The target was methylmalonyl-CoA epimerase from Bacillota.

Target sequence: MFKVLGVDHIGIAVNDLDEVGKFWTEQIGIPCTGKEVVAEQKVETSFNPTPNGSEIELLAATDPTSPIAKFIEKNGGRGGIQHIALRVDNIENAIADLMAKGVKMIDEKPRYGAGGARIAFLHPKATHGVLLEICEHEDR

Starting binder sequence: GLSESDRLYVESFRAAVEAGDEAALTTHAMYLFQIFGEGPTEADLDRLARMFSDYLSDPESREIMRRLAEKFDIEEEFEEIIRRID

This is the structural model for those sequences.
């Protein structure tokens, strides 16, 4: 069994990380606390935490084969919400429990994502079309 | 015609399969998972058939891809793509 602790982050695909980042920082008021290139996922990510702990995660493609580039292309050249991540108390238990319930996983074992979090994606057929991530942070 | 973006995607997908690079393969397949999870349109299926037509014309590649489709629970979508190629 596992518990959902909250929304960890909302991943937003963007055409220009700096331009969109300025909107979130200067107009919305959520500062960027860092950026990271996640080479395995072919994305550059900026982290924009909100005061209650949930994060706006901006995602720019590093090359045309990136899932982010393909997402934007399918979306008519526009960015948008690409995935939602839920923070869980124990990712191994979450994966095992979801699989035992018949939920198809993209990742049947945790892998590392942005910021060193341990993550796993659910298969969109199981989530009715939402690209849904579960993640665990060291601090729970 | 097939866009440059589509050609690069298929080439990267083929490279990940040939190298046995599971992480790269999963990364490239995310695009397909979103298409199939949302219910692919006729245009989606036609584009995918055009993209993968040359790759899936090879029987060995086709069998590898069939096994991957089974693993990822997209066999029905795979067979629909094959029907559009054949």

Every structure and binding outcome below is a prediction from a modeled interface, not a measurement.

## Variant 1: I35Q and E38Q

Two edits, I35Q and E38Q, placed glutamines in the binder's helix 2, where I35 had rested against target K74 and E38 against target G129. The pair was flagged as probably far looser than the starting design, which remained the incumbent. The variant could not be placed reliably on the target. Losing a hydrophobic side chain at position 35 was a plausible cause, although the two effects were not separated.

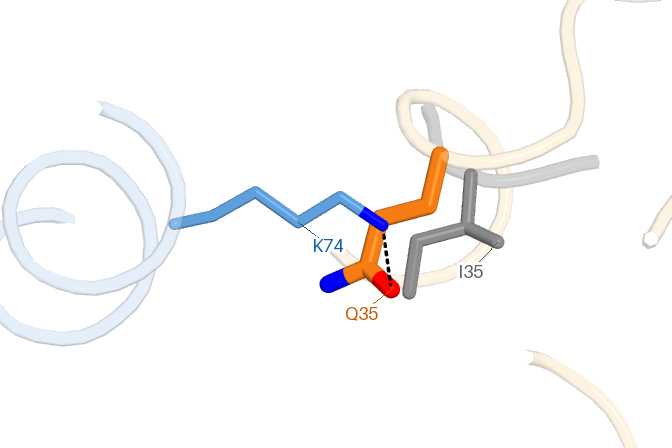
The I35Q edit beside target K74, with the old side chain in gray, the new one in orange and the target residue in blue. The close-ups each come from a single predicted structure, whose polar contacts are dashed; only those that persist from model to model count as bonds in the text.

## Variant 2: A29F and I35A

In helix 2, A29F enlarged a residue with no stable target contact, while I35A shortened the side chain lying against target K74. Once these edits were introduced, the predicted interaction weakened. No dependable binding arrangement emerged. Alanine may have left too little hydrophobic bulk, or phenylalanine may have crowded its neighbors.

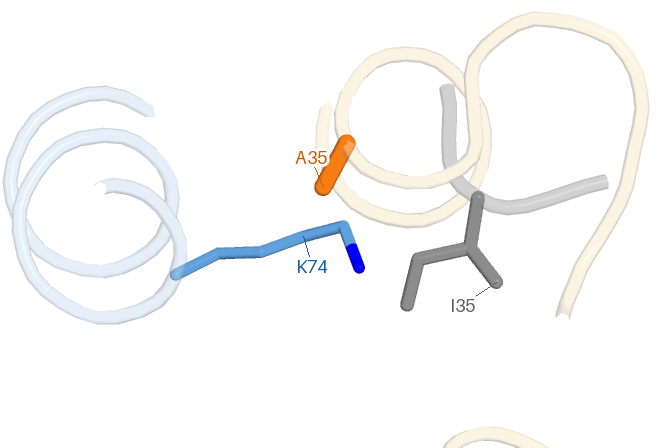
The I35A edit near target K74, with the variant superimposed on the earlier design's pose.

## Variant 3: S3E and R47L

S3E changed a loop residue that grazed target E73. R47L removed a helix 3 arginine that formed a salt bridge with E73 but sat near the like charge of target K70. With both edits, the binder was predicted to be neither tighter nor weaker, and the incumbent stayed.

Neither new residue held a target contact. Binder S12 gained a hydrogen bond to target K42, while binder S5 lost its bond to K70 and binder L8 left target P64. Removing an attraction and a repulsion together may have roughly balanced out.

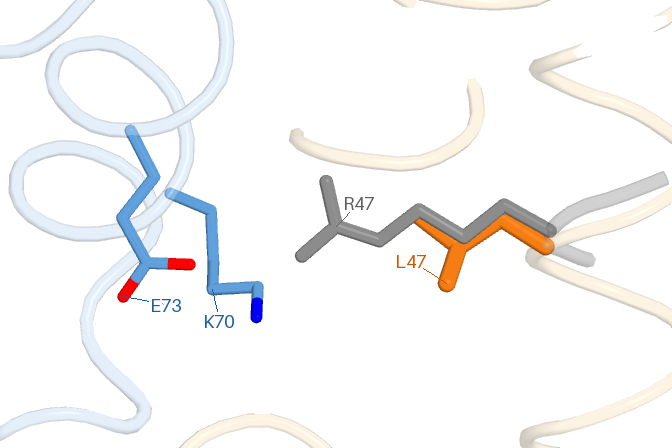
The R47L edit with target K70 and E73.

## Variant 4: S5Y and T26N

S5Y replaced the helix 1 serine that hydrogen-bonded to target K70, and T26N altered a helix 2 residue at the edge of target I106, D107 and R111. This variant was probably looser than the incumbent. Its position on the target was uncertain. Tyrosine may have been too bulky for the site, but T26N could also have been responsible.

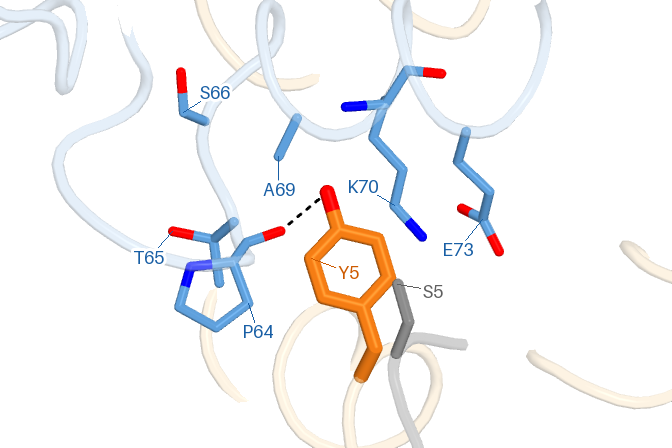
The S5Y edit among target P64, T65, S66, A69, K70 and E73.

## Variant 5: S5N

S5N exchanged the same serine, the partner of target K70, for a small neutral amide. The modeled interaction persisted at about the same strength, and the edit was not kept. N5 lay against target P64 instead of bonding to K70, and binder L8 lost its contact with P64. The serine's hydrogen bond therefore appeared replaceable.

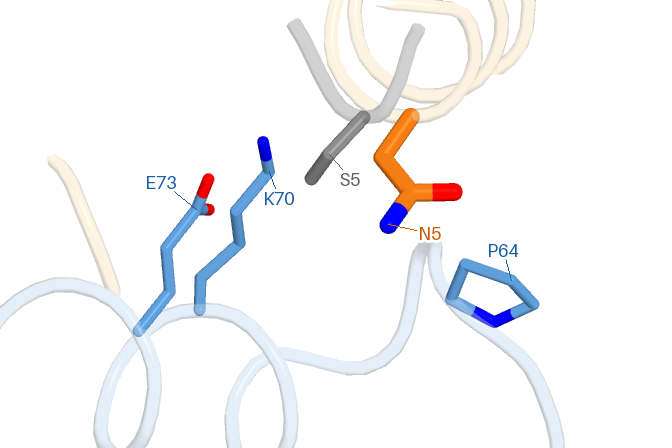
The S5N edit with target P64, K70 and E73.

## Variant 6: S5E

S5E put a negative charge where serine had bonded to target K70. The design became a weaker binder in the prediction, with no well-defined placement. Although glutamate can pair with lysine, target E73 was also nearby and may have repelled it. The longer side chain may also have fitted less easily than serine or asparagine.

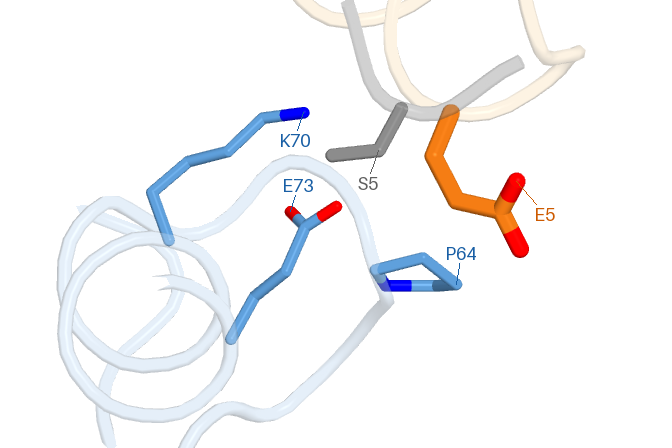
The S5E edit with target P64, K70 and E73.

## Variant 7: H28D

H28D replaced a helix 2 histidine that both leaned on target K42 and hydrogen-bonded to it. The edit was flagged as probably far tighter than the incumbent and was carried forward.

D28 formed a salt bridge with K42. That lysine also gained a hydrogen bond from binder S12 and packing from binder T27. Histidine is mostly uncharged at neutral pH, so aspartate likely supplied a better electrostatic partner, and its smaller size may have let neighboring residues approach.

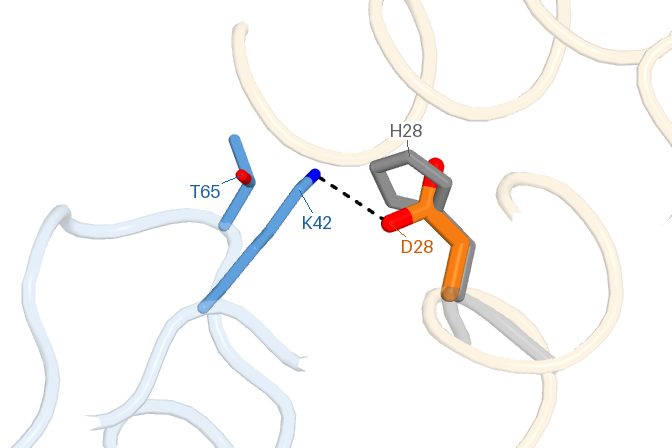
The H28D edit with target K42 and T65.

## Variant 8: F36E

F36E introduced an acid in helix 2, where phenylalanine had only brushed target K125. Once it was introduced, the computed interaction weakened sharply relative to the new incumbent. The model gave no trustworthy arrangement of the complex. So light a contact did not explain the loss, but the ring may have supported the binder's own fold.

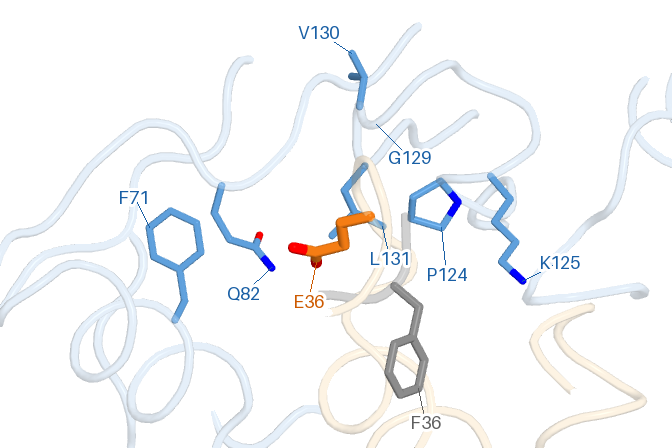
The F36E edit, superimposed on the earlier design's pose, among target F71, Q82, P124, K125, G129, V130 and L131.

## Variant 9: F36D

F36D put a shorter acid in place of the same ring at the fringe of target K125. The design became a far weaker predicted binder, again without a reliable placement. Both acids fared poorly despite the nearby lysine, suggesting that position 36 needed hydrophobic bulk more than a complementary charge.

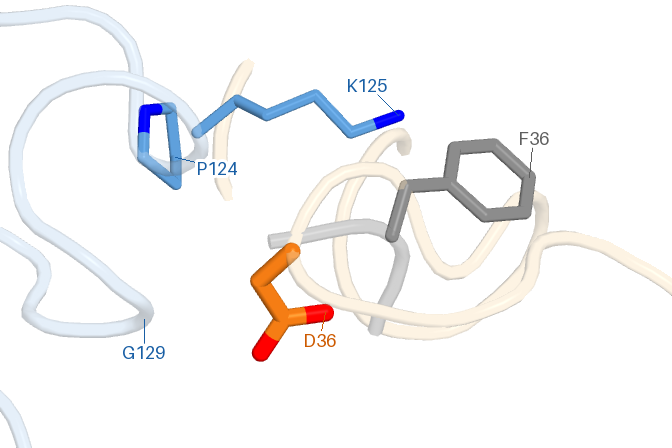
The F36D edit with target P124, K125 and G129.

## Variant 10: Y31F and E38Q

In helix 2, Y31F removed the hydroxyl from a ring lying against target K70 and K74. E38Q neutralized a residue that by then only skimmed target G129. The variant was probably tighter than the incumbent and replaced it.

F31 kept both lysine contacts and added target F71, while Q38 settled against G129 and hydrogen-bonded to its backbone. Binder Y9 gained contact with target T65, and binder L8 lost target P64. Better nonpolar packing, the new bond or both could have helped. The result also made I35Q the likelier source of trouble in variant 1.

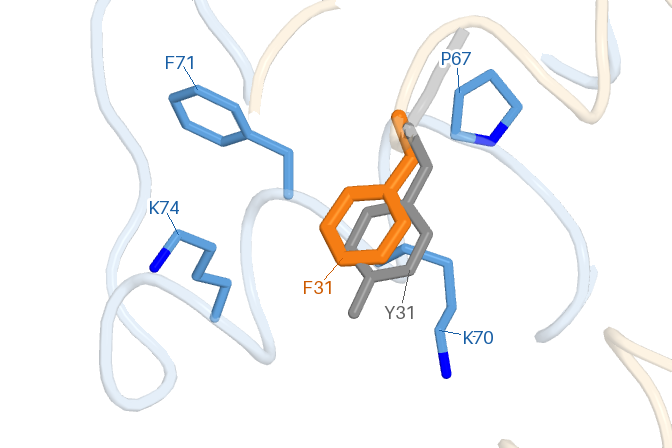
The Y31F edit with target P67, K70, F71 and K74.

## Variant 11: R47D

R47D reversed the charge of the helix 3 residue that bridged to target E73 and lay near target K70. With this edit, the modeled interaction weakened. D47 made no lasting target contact, binder S5 lost its bond to K70, and binder L8 regained target P64. Because leucine had been tolerated here alongside S3E, an unfavorable negative charge near E73 seemed a better explanation than the lost bridge alone.

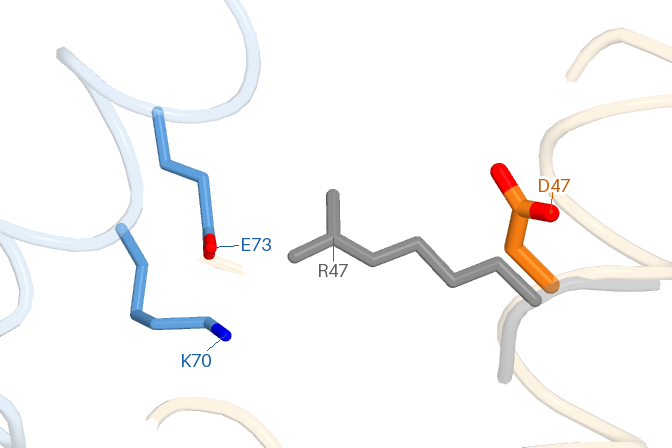
The R47D edit with target K70 and E73.

## Variant 12: D6A and D73S

D6A removed a helix 1 acid that formed a salt bridge with target K70 while sitting near target E73. D73S changed a binder loop residue with a backbone hydrogen bond to target K125. Together they made the design a weaker predicted binder.

A6 scarcely reached K70, whereas S73 kept the backbone bond and packed against target K104. Binder S5 gained a backbone hydrogen bond with K70, and binder R47 no longer sat near that lysine. The lost salt bridge was the likeliest cost, although neither edit was tested alone.

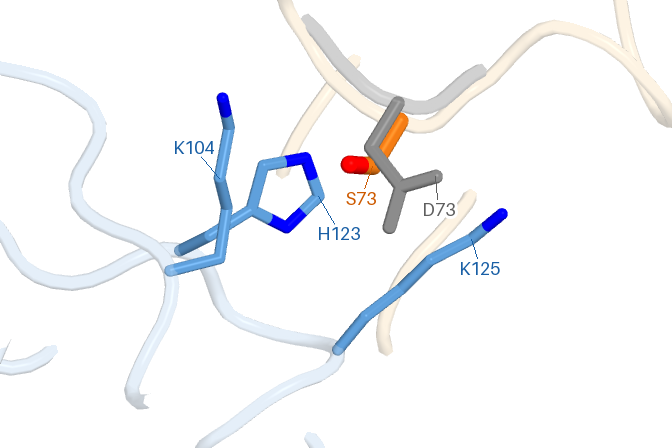
The D73S edit with target K104, H123 and K125.

## Variant 13: I35R and I74R

I35R replaced the helix 2 isoleucine resting on target K74, and I74R replaced one in helix 5 that lightly touched target H123 and K125. The pair was flagged as probably far looser than the incumbent. No convincing bound arrangement was found. Both edits put positive charge near target lysines and removed hydrophobic side chains, so repulsion or disrupted packing could have contributed.

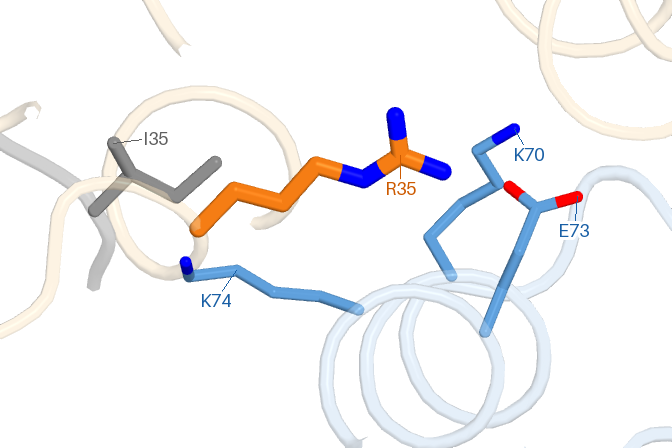
The I35R edit, superimposed on the earlier design's pose, with target K70, E73 and K74.

## Variant 14: F13I and I35L

F13I changed a helix 1 residue with no stable target contact, while I35L shifted the branch point of the side chain against target K74. Once both were introduced, the predicted interaction strengthened greatly, and the variant became the incumbent.

I13 still held no target contact, and L35 only grazed K74. Binder Q34 gained packing against target F71 but lost a hydrogen bond to target Q82, and binder Y9 left target T65. These contacts did not explain so large a gain. Either edit may have improved how the binder's helices fitted together.

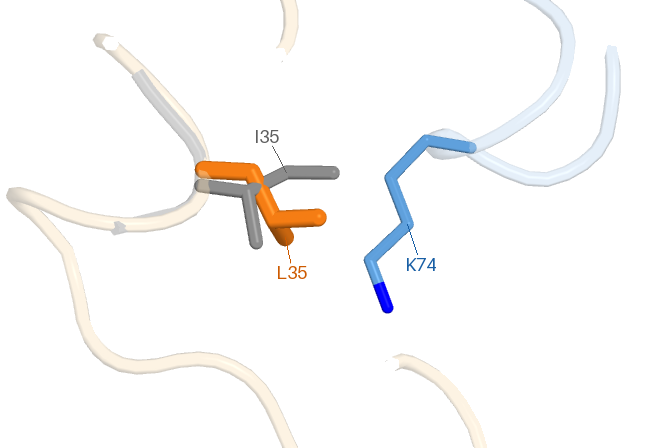
The I35L edit beside target K74.

## Variant 15: S5R and E77D

S5R replaced the helix 1 serine, now hydrogen-bonded to target K70 and E73. E77D shortened the helix 5 acid that formed a salt bridge with target K125. The design became a far weaker binder in the model.

R5 lost both bonds and lay against target P64, while D77 preserved the bridge. A long cation near K70 was the more obvious suspect, consistent with a preference for small neutral residues at position 5, but a cost from E77D could not be excluded.

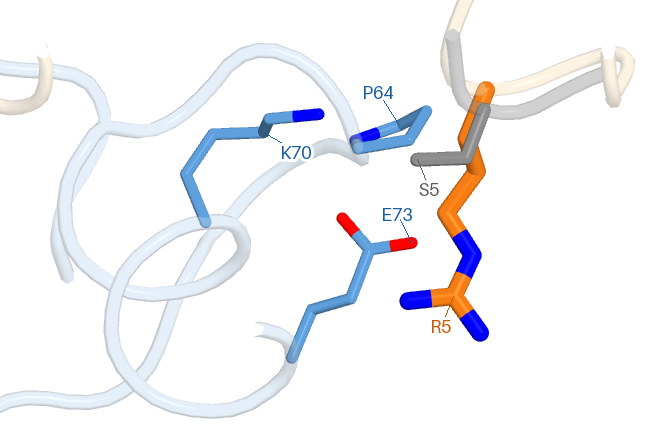
The S5R edit with target P64, K70 and E73.

## Variant 16: F31Y and F33I

In helix 2, F31Y restored the hydroxyl to a ring contacting target P67, K70, F71 and K74. F33I replaced a ring lying on target I106 and P124. The variant was probably looser than the incumbent.

Y31 kept the same partners, and I33 retained its own while adding target H123, so the contacts offered no clear explanation. The hydroxyl may have suited the site less well, or isoleucine may have fitted less snugly than a flat ring.

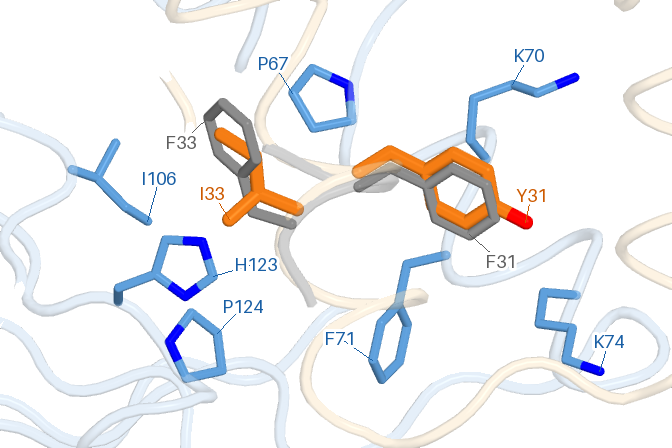
The F31Y and F33I edits with target P67, K70, F71, K74, I106, H123 and P124.

## The resulting design

Variant 14 was the best design overall and was predicted to bind far more tightly than the start. It carried F13I, H28D, Y31F, I35L and E38Q.

Final binder sequence: GLSESDRLYVESIRAAVEAGDEAALTTDAMFLFQLFGQGPTEADLDRLARMFSDYLSDPESREIMRRLAEKFDIEEEFEEIIRRID

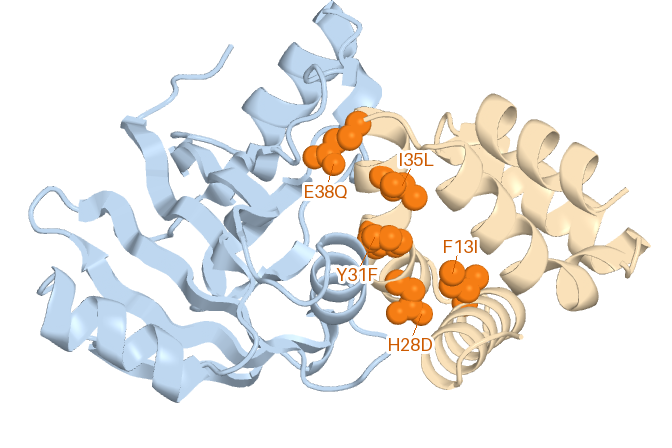
The final complex, with the target in pale blue, the binder in pale orange and side chains that differ from the start as orange spheres.

The predictions favored an interface centered on binder helix 2. Its nonpolar M30, F31 and F33 covered target P67, F71, I106, F121, P124 and L131. Its polar T27, Q34 and Q38 hydrogen-bonded to the target backbone at E40, Q82 and G129, respectively, although T27, M30 and Q34 were never varied.

Around this center, the models favored acids positioned to meet target lysines. The clearest case was binder D28 with K42, the only gain traced to a single edit. Binder D6, D44 and E77 likewise paired with target K70, K74 and K125.

The predictions also favored a small neutral residue at binder position 5 and substantial hydrophobic side chains at 35 and 36, with L35 performing best in a design that also carried I13. They disfavored acids at 5, 36 and 47, and variants that removed D6 or made position 35 small, polar or charged. A nearby target lysine was not, by itself, sufficient reason to trade a hydrophobic residue for an acid.